# Reshaping a nanobody against a PPPDE domain-containing protein

The target is a PPPDE domain-containing protein from *Zooxanthella nutricula*.

Target sequence: MNHWSVRPSGRRERTATRAPPLPAGCPRRAGQRLATGRSLAAWRKRLAVQGSPNLAHVRVAATPIGPSLPGLQAYHTSVLINDKEYAFGGRGILRSAGPQSHLLESDGLCRTALLDFGMTDVSLTDFERQMAPIFRKGTYDVLRKNCNSFTSCAVFLLTGQQLDTSYSYVESLGCWLDSLGLVRVLSGGKYVPNERAEDFDKDRVVRQLRRPSSLGATSSDGTPTRGCWG

Starting nanobody (both chains are numbered sequentially): QVQLVESGGGLVQAGGSLRLSCAASGYTSSTISMGWYRQAPGKERELVAGINLGYGTTYYADSVKGRFTISRDNAKNTVYLQMNSLKPEDTAVYYCAARSILDAGNLYWGQGTQVTVSS

Computed backbone of the complex, before any changes:
Amino acid sequence: MNHWSVRPSGRRERTATRAPPLPAGCPRRAGQRLATGRSLAAWRKRLAVQGSPNLAHVRVAATPIGPSLPGLQAYHTSVLINDKEYAFGGRGILRSAGPQSHLLESDGLCRTALLDFGMTDVSLTDFERQMAPIFRKGTYDVLRKNCNSFTSCAVFLLTGQQLDTSYSYVESLGCWLDSLGLVRVLSGGKYVPNERAEDFDKDRVVRQLRRPSSLGATSSDGTPTRGCWG
Amino acid sequence: QVQLVESGGGLVQAGGSLRLSCAASGYTSSTISMGWYRQAPGKERELVAGINLGYGTTYYADSVKGRFTISRDNAKNTVYLQMNSLKPEDTAVYYCAARSILDAGNLYWGQGTQVTVSS
């Protein structure tokens, strides 16, 4: 059944530019959560999508993690291409069936939001080929190159859309504070910048990912009717 | 880097009990969540129980609700799974899992401990 609201005047995008909602129907009261009824199987059914031979459904799973300061919330995000999850961590790109990387923090997936980014015609092969050299094992940095950096780049490659910056606000603030050395002090020395992430620049990566001519269009004789630069 | 060591597995008759332990070391003050997964032969690894260390909330797979209890000992960075009223279908390798805020994109895993429930 369709639950379309009336079309917005001006045909506004339904992208994840808004703050993430908490999952509906999940209880928030401490000590009251004995029987949520939610499971990975129920989430996999929710993630099931009618396949088209040339199109895949792109969604983002987002889960609040860790303690928060007033007005600040850290998140773990991953991208779902149909029912396959892709996430980035210290061991590189994780690939799993459904939102497995969220299960531990999500109180039975109750705290995990599912953000819809529409369809992509980018193949899994092309997606993996472009993302793997950038998000290599051992290059994770919780502030500069993390799961949210990966998800933002992945969503852009697949759909051209941007992940709402609220999901990465905490690490963006952390990067600014770390330029002053404060994160190392405030963490008691636990945060040490990963030198292998120092050159990561999300904006540069985004420009690389969307260049259809990065391998051939500018060298192709018939395609350069427009520059492939954005 | 978080390191996890499970213990407490073994053979038990149906209706019996076992208590699994998972001791965490390494980035233990940065650990934000811990829990237990299990994997039977030929099946996918499934979450059994979890605890959010920041909120203190716990949750359980439907198949173990009322029989299993997850708890923690803050002083030792150790998480326990008390398994009561065990059934043959609980037979699996049980894995401890944890997430560090410093490497939030990955789960860390223990080596696993075998639990076998005989009828």

All structures and binding outcomes below come from computation, and none has been measured.

## Step 1: Asn106→Pro

When Asn106→Pro is applied, binding is predicted to weaken sharply. The binder's Asn106, in the CDR3 loop, only brushes target Gly89, Gly90 and Arg91, yet with proline no reliable complex emerges. Proline restricts the backbone and removes its amide hydrogen, so it may distort the loop. The starting design remains the reference, meaning the best design so far.

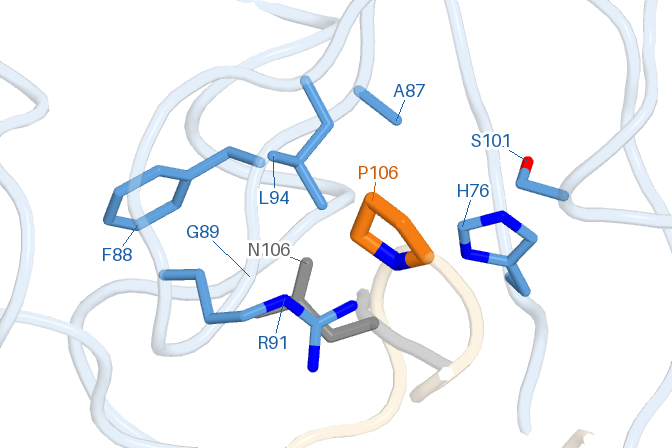
Asn106→Pro, with the old side chain in gray, the new one in orange, and target residues including Gly89 and Arg91 in blue. Dashes in these pictures mark polar contacts in a single prediction; a bond that most other predictions lack is treated as absent in the text.

## Step 2: Gly105→Leu

A quick look at Gly105→Leu: it seems to hurt predicted binding badly. This CDR3 glycine lies lightly against target His76, Phe88, Gly89, Tyr140 and Cys147, and the leucine variant cannot be placed with confidence. A glycine with such close neighbours may mark a space too tight for a bulky side chain. The reference stands.

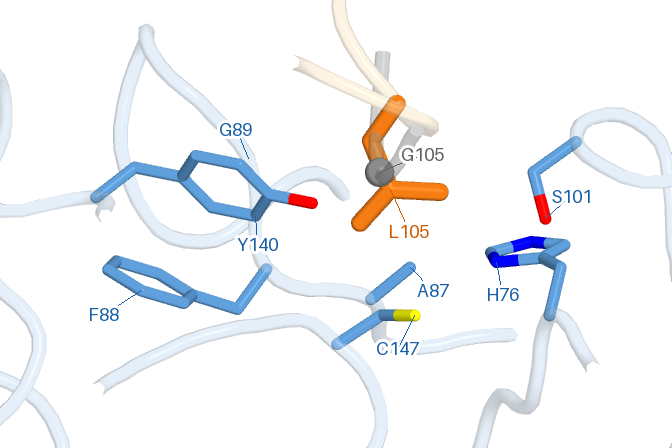
Gly105→Leu among target His76, Phe88, Tyr140 and Cys147.

## Step 3: Tyr55→Arg

Owing to Tyr55→Arg, the modelled complex strengthens. In CDR2, the tyrosine grazes target Gly66, while the arginine sits near target Arg111. Two positive charges would normally repel, so the contacts do not explain the gain. Arg55 joins the reference.

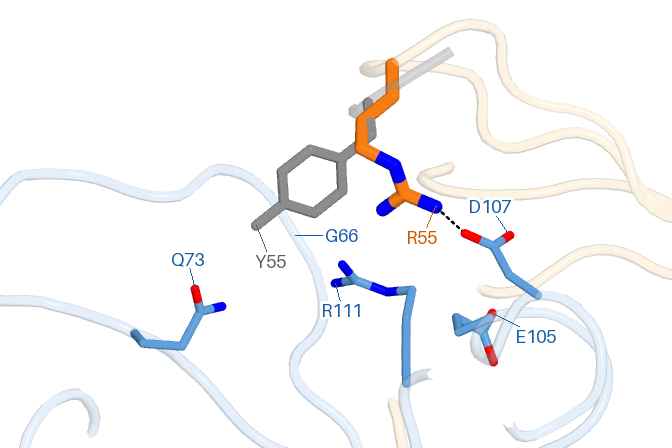
Tyr55→Arg with target Gly66, Glu105, Asp107 and Arg111.

## Step 4: Arg55→Leu + Leu102→Arg + Asp103→Pro

Against this target, the Arg55→Leu + Leu102→Arg + Asp103→Pro variant is predicted to bind far worse than the reference. Before the change, CDR3's Leu102 rests against target Lys190, and Asp103 touches target Tyr140 and hydrogen-bonds to the Gly90 backbone. Afterwards there is no dependable binding geometry. Arg102 might repel the lysine, and Pro103 lacks aspartate's hydrogen-bonding side chain, but neither effect can be separated from losing Arg55. Nothing is kept.

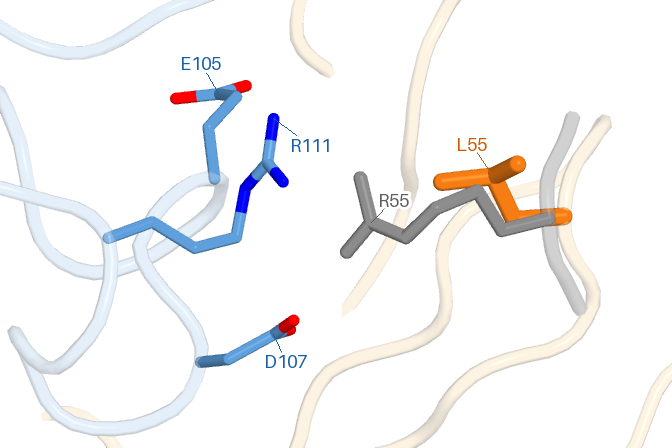
Arg55→Leu, overlaid on the earlier design's pose, with target Glu105, Asp107 and Arg111.

## Step 5: Ser29→Arg + Tyr59→Asn + Asp103→Leu

I'd call Ser29→Arg + Tyr59→Asn + Asp103→Leu a heavy loss for predicted binding. In CDR1, Ser29's hydrogen bond to target Lys190 becomes a meeting of like charges. CDR2 position 59 trades packing against target Asp107 and Gly108 for a hydrogen bond to the target's Leu103 backbone. The binder's new Leu103 loses the bond to target Gly90, though its backbone bonds to Tyr140.

The nanobody also shifts, picking up contacts elsewhere but losing its hydrogen bonds to target Arg91. Any of these changes could contribute, and the reference is unchanged.

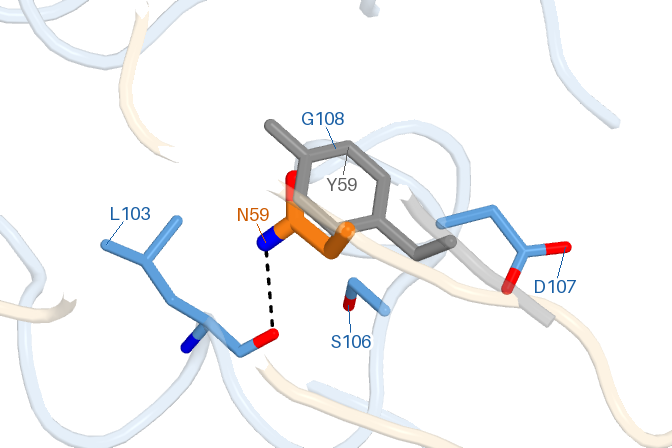
Tyr59→Asn with target Leu103, Asp107 and Gly108.

## Step 6: Arg99→Ile + Ala104→Pro + Asn106→Asp

When Arg99→Ile + Ala104→Pro + Asn106→Asp is applied, binding is expected to strengthen. All three sit in CDR3. Position 99 gives up a salt bridge to target Glu105 and a hydrogen bond to the Ser101 backbone, and now lies against target Leu104 and Glu105. Position 104 exchanges a backbone hydrogen bond to target Tyr140 for packing against Ile65 and His76. Asn106 already bonds to target Arg91, but aspartate adds a salt bridge and reaches Gly89, Gly90 and Leu94.

Target Glu105 finds new polar partners in the binder's Asn52 and Arg55, which may offset the departure of Arg99. All three replacements enter the reference and share the credit.

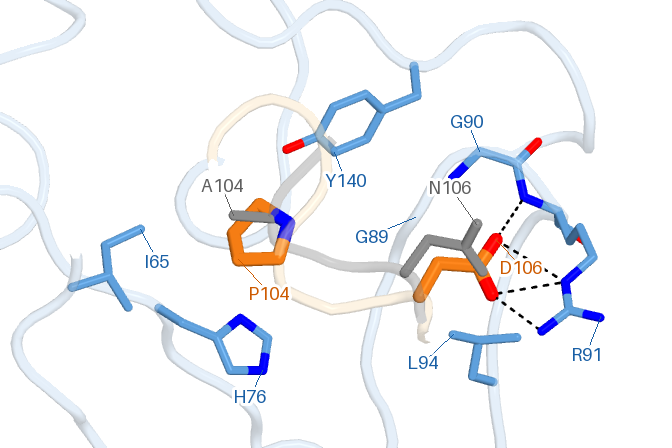
Asn106→Asp and Ala104→Pro with target Ile65, His76, Gly90 and Arg91.

## Step 7: Ile101→Val + Asp103→Leu + Pro104→Ala

A first reading of Ile101→Val + Asp103→Leu + Pro104→Ala: predicted binding seems to suffer greatly. No trustworthy pose is found. Valine shortens a side chain that skims target Ile65, leucine removes the carboxylate near target Gly90, and alanine removes the ring lying against target Ile65 and His76. Earlier references accommodate Ala104, which makes Asp103 a likelier suspect, though it is not isolated. The reference holds.

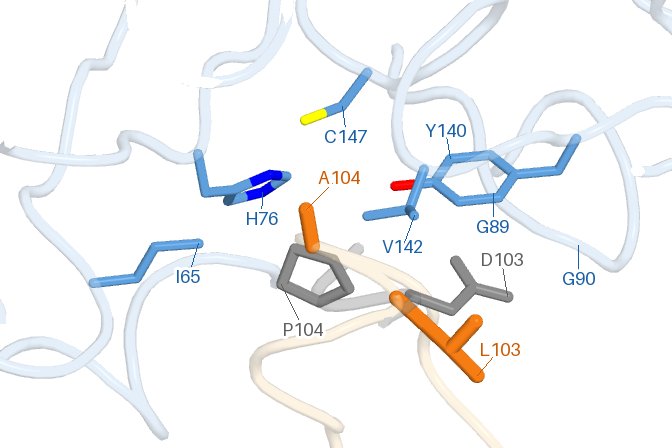
Pro104→Ala and Asp103→Leu with target Ile65, His76, Gly90 and Tyr140.

## Step 8: Tyr59→Trp + Ala98→Arg + Asp103→Leu

With Tyr59→Trp + Ala98→Arg + Asp103→Leu, the computed complex weakens severely. Its geometry is too uncertain to read new contacts from. Tryptophan enlarges the ring beside target Asp107 and Gly108, arginine puts a long, charged chain where Ala98 just reaches target Leu104, and Asp103 is lost again. Crowding and a missing hydrogen bond are both plausible causes. The variant is dropped.

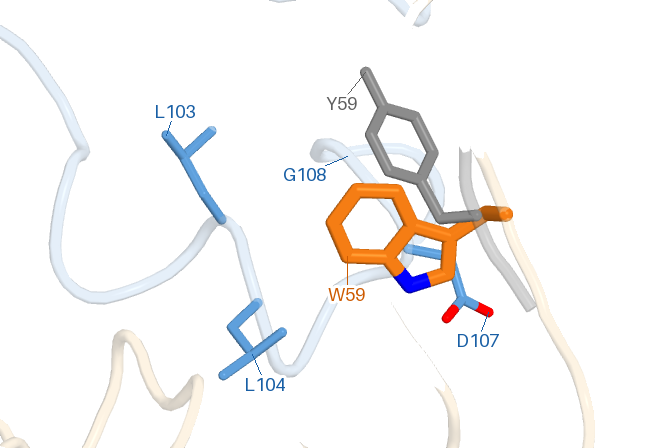
Tyr59→Trp, superimposed on the earlier design's pose, with target Leu104, Asp107 and Gly108.

## Step 9: Thr57→Ser + Gly105→Ala + Asp106→Asn

The Thr57→Ser + Gly105→Ala + Asp106→Asn variant is a better predicted binder than the reference. In CDR2, serine preserves threonine's hydrogen bond to target Asp107. Ala105 keeps glycine's light contacts and adds target Ala87 and Gly89, so a methyl group may fit where leucine apparently does not. Position 106 returns to asparagine, losing its salt bridge and hydrogen bonds but still leaning on target Arg91.

The pose shifts, and the contacts alone do not account for the gain, though the salt bridge appears dispensable. This variant becomes the reference.

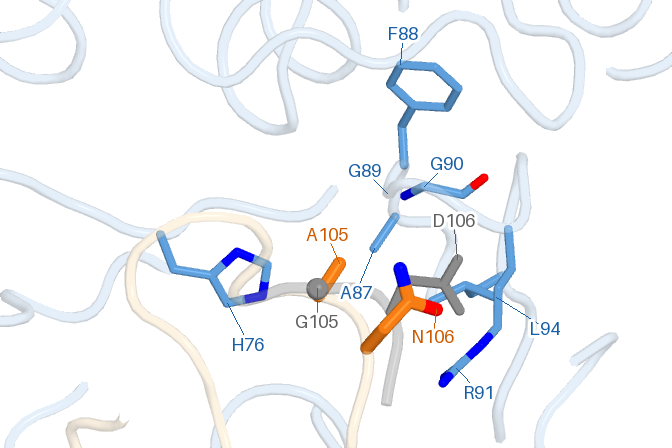
Asp106→Asn and Gly105→Ala with target Ala87, Phe88, Gly89 and Arg91.

## Step 10: Arg55→Ile + Tyr59→Arg + Pro104→Val

I'd judge Arg55→Ile + Tyr59→Arg + Pro104→Val a major setback for modelled binding. In the reference, Arg55 forms salt bridges with target Glu105 and Asp107, whereas isoleucine makes no lasting contact. Arg59 bonds to the backbone of target Leu104, but leaves Gly108 and approaches the positive Arg111. Val104 retains proline's partners.

As the binder moves, its Asn52 and Ser57 also lose their hydrogen bonds. A loosened CDR2 hold on the acidic patch is therefore a reasonable explanation. The reference stays.

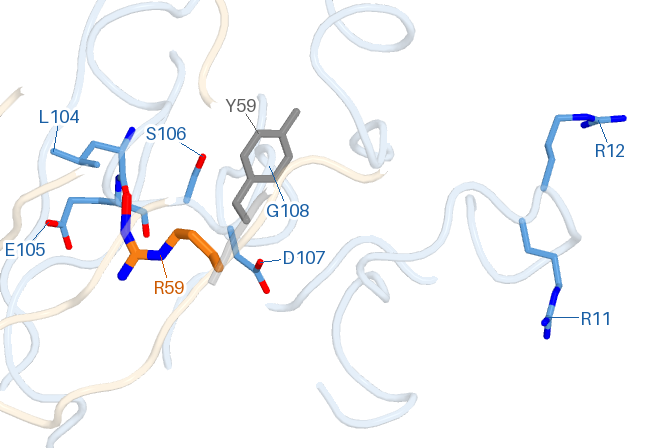
Tyr59→Arg with target Leu104, Glu105, Asp107 and Gly108.

## Step 11: Gly50→Thr + Tyr59→Phe + Ile101→Leu

When Gly50→Thr + Tyr59→Phe + Ile101→Leu is applied, predicted binding stays about the same. Phe59 covers target Asp107 and Gly108 as tyrosine does, suggesting that the hydroxyl matters little, and Leu101 still meets target Ile65. In CDR2, Thr50 presses on target Leu104, which glycine hardly reaches.

In the shifted pose, however, framework Leu47 leaves target Leu103 and Leu104, and binder Ser33 moves its hydrogen bond from target Glu105 to the Leu104 backbone. Gains and losses may cancel, and the reference is retained.

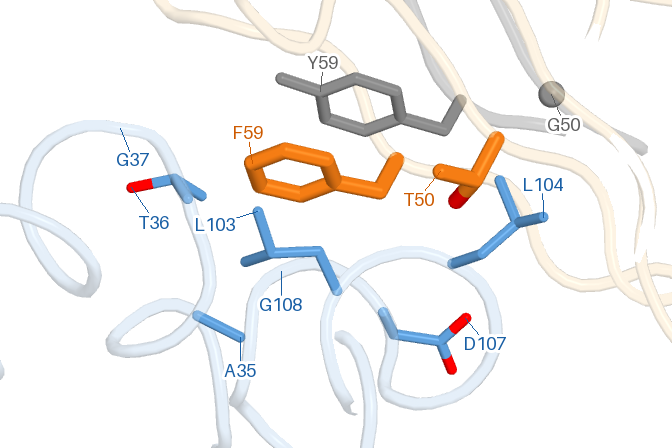
Tyr59→Phe and Gly50→Thr with target Leu103, Leu104, Asp107 and Gly108.

## Step 12: Tyr27→Val + Tyr59→Arg + Tyr108→Lys

A quick pass on Tyr27→Val + Tyr59→Arg + Tyr108→Lys: it seems to hurt computed binding. CDR1's Tyr27 lies against target Lys190 and CDR3's Tyr108 grazes target Arg91, but in the altered pose neither successor holds a contact. Arg59 gains a salt bridge to target Asp107 and a bond to the Leu104 backbone while losing Gly108. The new charge pair apparently cannot make up for the aromatic contacts. None of these is carried forward.

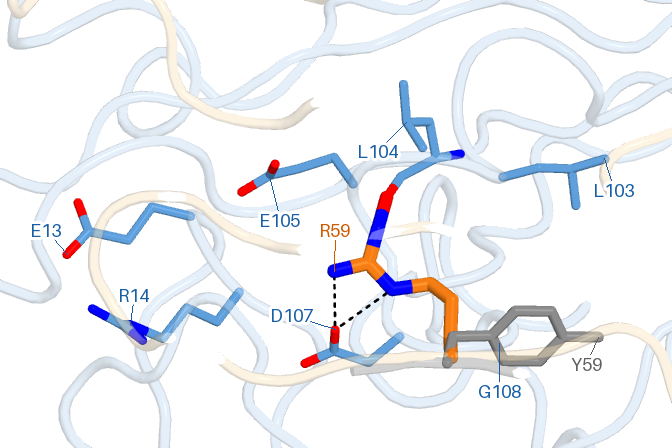
Tyr59→Arg with target Leu103, Leu104, Asp107 and Gly108.

## Step 13: Tyr27→Leu + Gly50→Val + Ala105→Arg

Owing to Tyr27→Leu + Gly50→Val + Ala105→Arg, the predicted complex weakens drastically. The binder finds no convincing placement. It loses the ring against target Lys190, adds bulk near target Leu104, and puts arginine in the small space by target His76 and Phe88. Overfilling that space would agree with step 2, although the other replacements may contribute. The reference is unchanged.

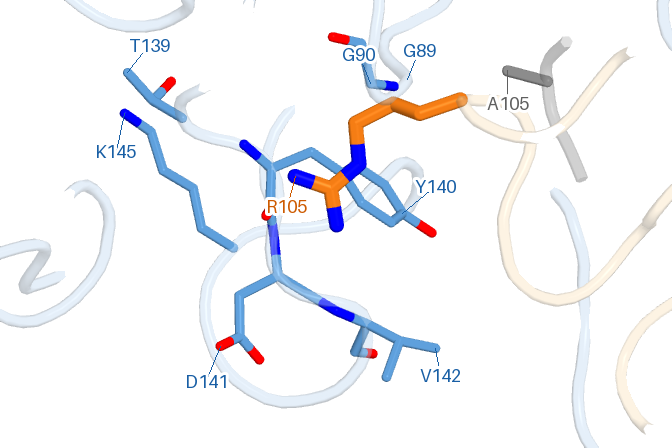
Ala105→Arg, overlaid on the earlier design's pose, with target Gly89, Tyr140 and Val142.

## Step 14: Pro104→Phe

For this target, the Pro104→Phe variant is expected to be a far poorer binder than the reference. Phenylalanine still contacts target Ile65 and His76, but binder Ile32 separates from Ile65, and binder Leu102 loses its backbone hydrogen bond to target Tyr140. The larger ring, or the loss of proline's rigidity, probably disturbs the surrounding loops. A replacement can keep its own contacts while costing its neighbours theirs. Pro104 stays.

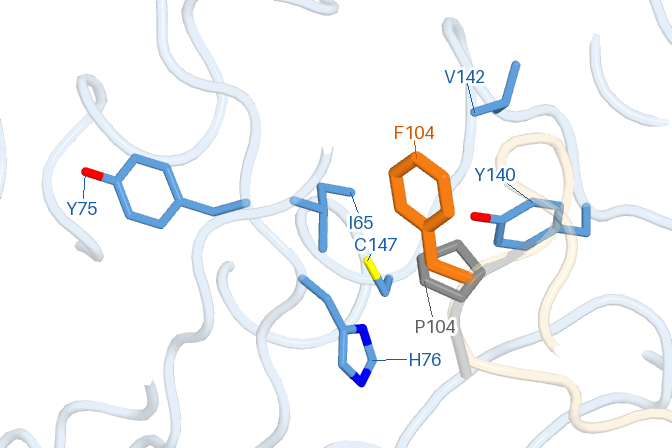
Pro104→Phe with target Ile65, His76 and Tyr140.

## Step 15: Ala97→Trp + Ile101→Gln + Leu102→Ile

I'd call Ala97→Trp + Ile101→Gln + Leu102→Ile a large loss for expected binding. No reliable arrangement emerges, so only the old CDR3 contacts offer clues. Tryptophan may be too big where Ala97 brushes target Leu104, and glutamine is a polar partner for hydrophobic target Ile65. Isoleucine branches close to the backbone, which might disturb position 102's hydrogen bond to target Tyr140. All three are discarded.

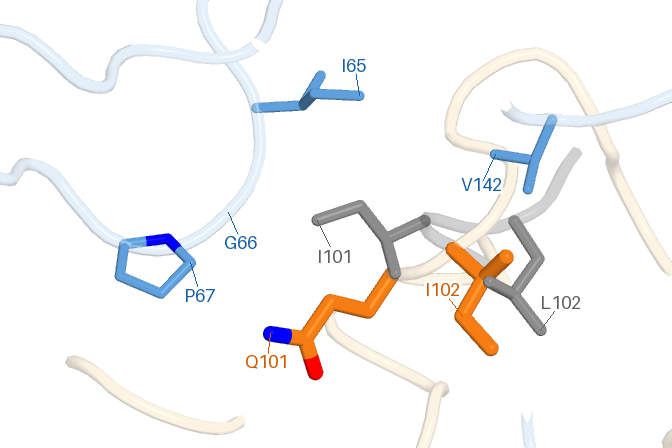
Ile101→Gln and Leu102→Ile, placed on the earlier design's pose, with target Ile65, Gly66 and Val142.

## Step 16: Pro104→Ser

When Pro104→Ser is applied, the hold on the target is predicted to weaken. Serine touches and hydrogen-bonds to target His76, but lacks proline's contact with Ile65. The new bond seems to be worth less than the nonpolar packing and backbone restraint given up. The penalty is milder than phenylalanine's, consistent with a site of limited room. The reference keeps proline.

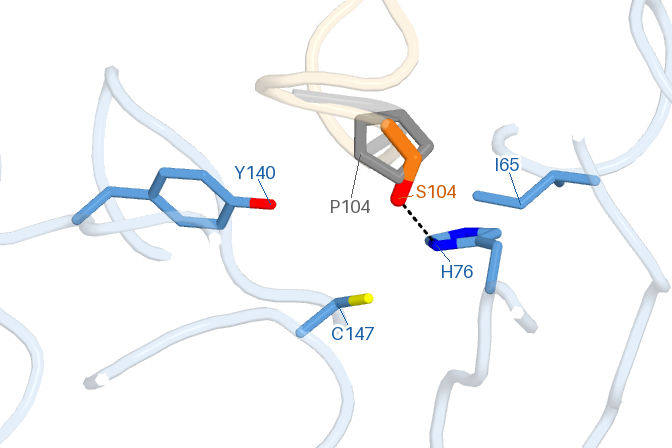
Pro104→Ser with target Ile65, His76, Tyr140 and Cys147.

## Step 17: Ala97→Val

A quick look at Ala97→Val: it seems roughly neutral for predicted binding. The pose shifts, but valine, like alanine, makes only glancing contact with target Leu104. The extra carbons appear to be tolerated without adding anything useful, and the reference remains.

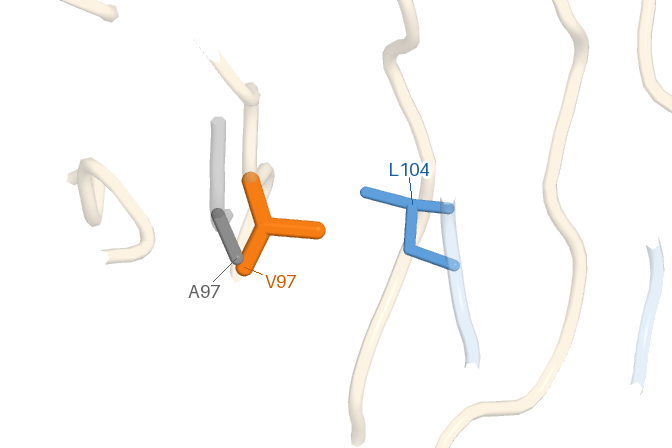
Ala97→Val beside target Leu104.

## The resulting design and what this target wants

The best design is the reference from step 9, predicted to bind far better than the start and modelled with a confident interface. It carries Tyr55→Arg + Thr57→Ser + Arg99→Ile + Ala104→Pro + Gly105→Ala, with position 106 back at its original asparagine.

Final nanobody: QVQLVESGGGLVQAGGSLRLSCAASGYTSSTISMGWYRQAPGKERELVAGINLGRGSTYYADSVKGRFTISRDNAKNTVYLQMNSLKPEDTAVYYCAAISILDPANLYWGQGTQVTVSS

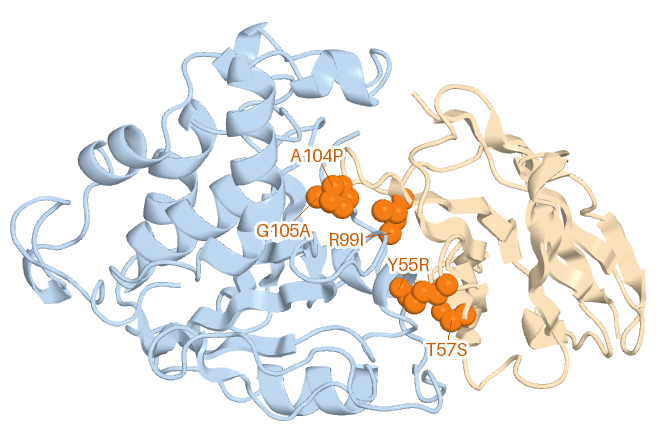
The whole final complex, with the target in pale blue, the binder in pale orange, and side chains that differ from the start as orange spheres.

The predictions favor a compact, closely fitted CDR3. That means aliphatic side chains at 99, against target Leu104 and Glu105, and at 101, against target Ile65. Proline suits 104, beside target Ile65 and His76, and 105 is best kept as small as alanine or glycine. Asp103 bonds to target Gly90, and every variant lacking it fares far worse, although it is never replaced alone. Asparagine or aspartate at 106 meets target Arg91, while the backbones of binder Leu102 and Leu107 bond to target Tyr140 and Arg91, respectively.

Around the target's acidic Glu105 and Asp107, the predictions favor arginine at binder position 55, hydrogen-bonding side chains at 33, 52 and 57, and tyrosine or phenylalanine at 59. The binder's Tyr27, Ile32 and Leu47 add packing against target Lys190, Ile65 and the Leu103–Leu104 pair, respectively.

The predictions argue most directly against bulk at 105, a large aromatic or small polar residue at 104, and proline at 106. They also discourage trading established packing for an extra hydrogen bond or salt bridge.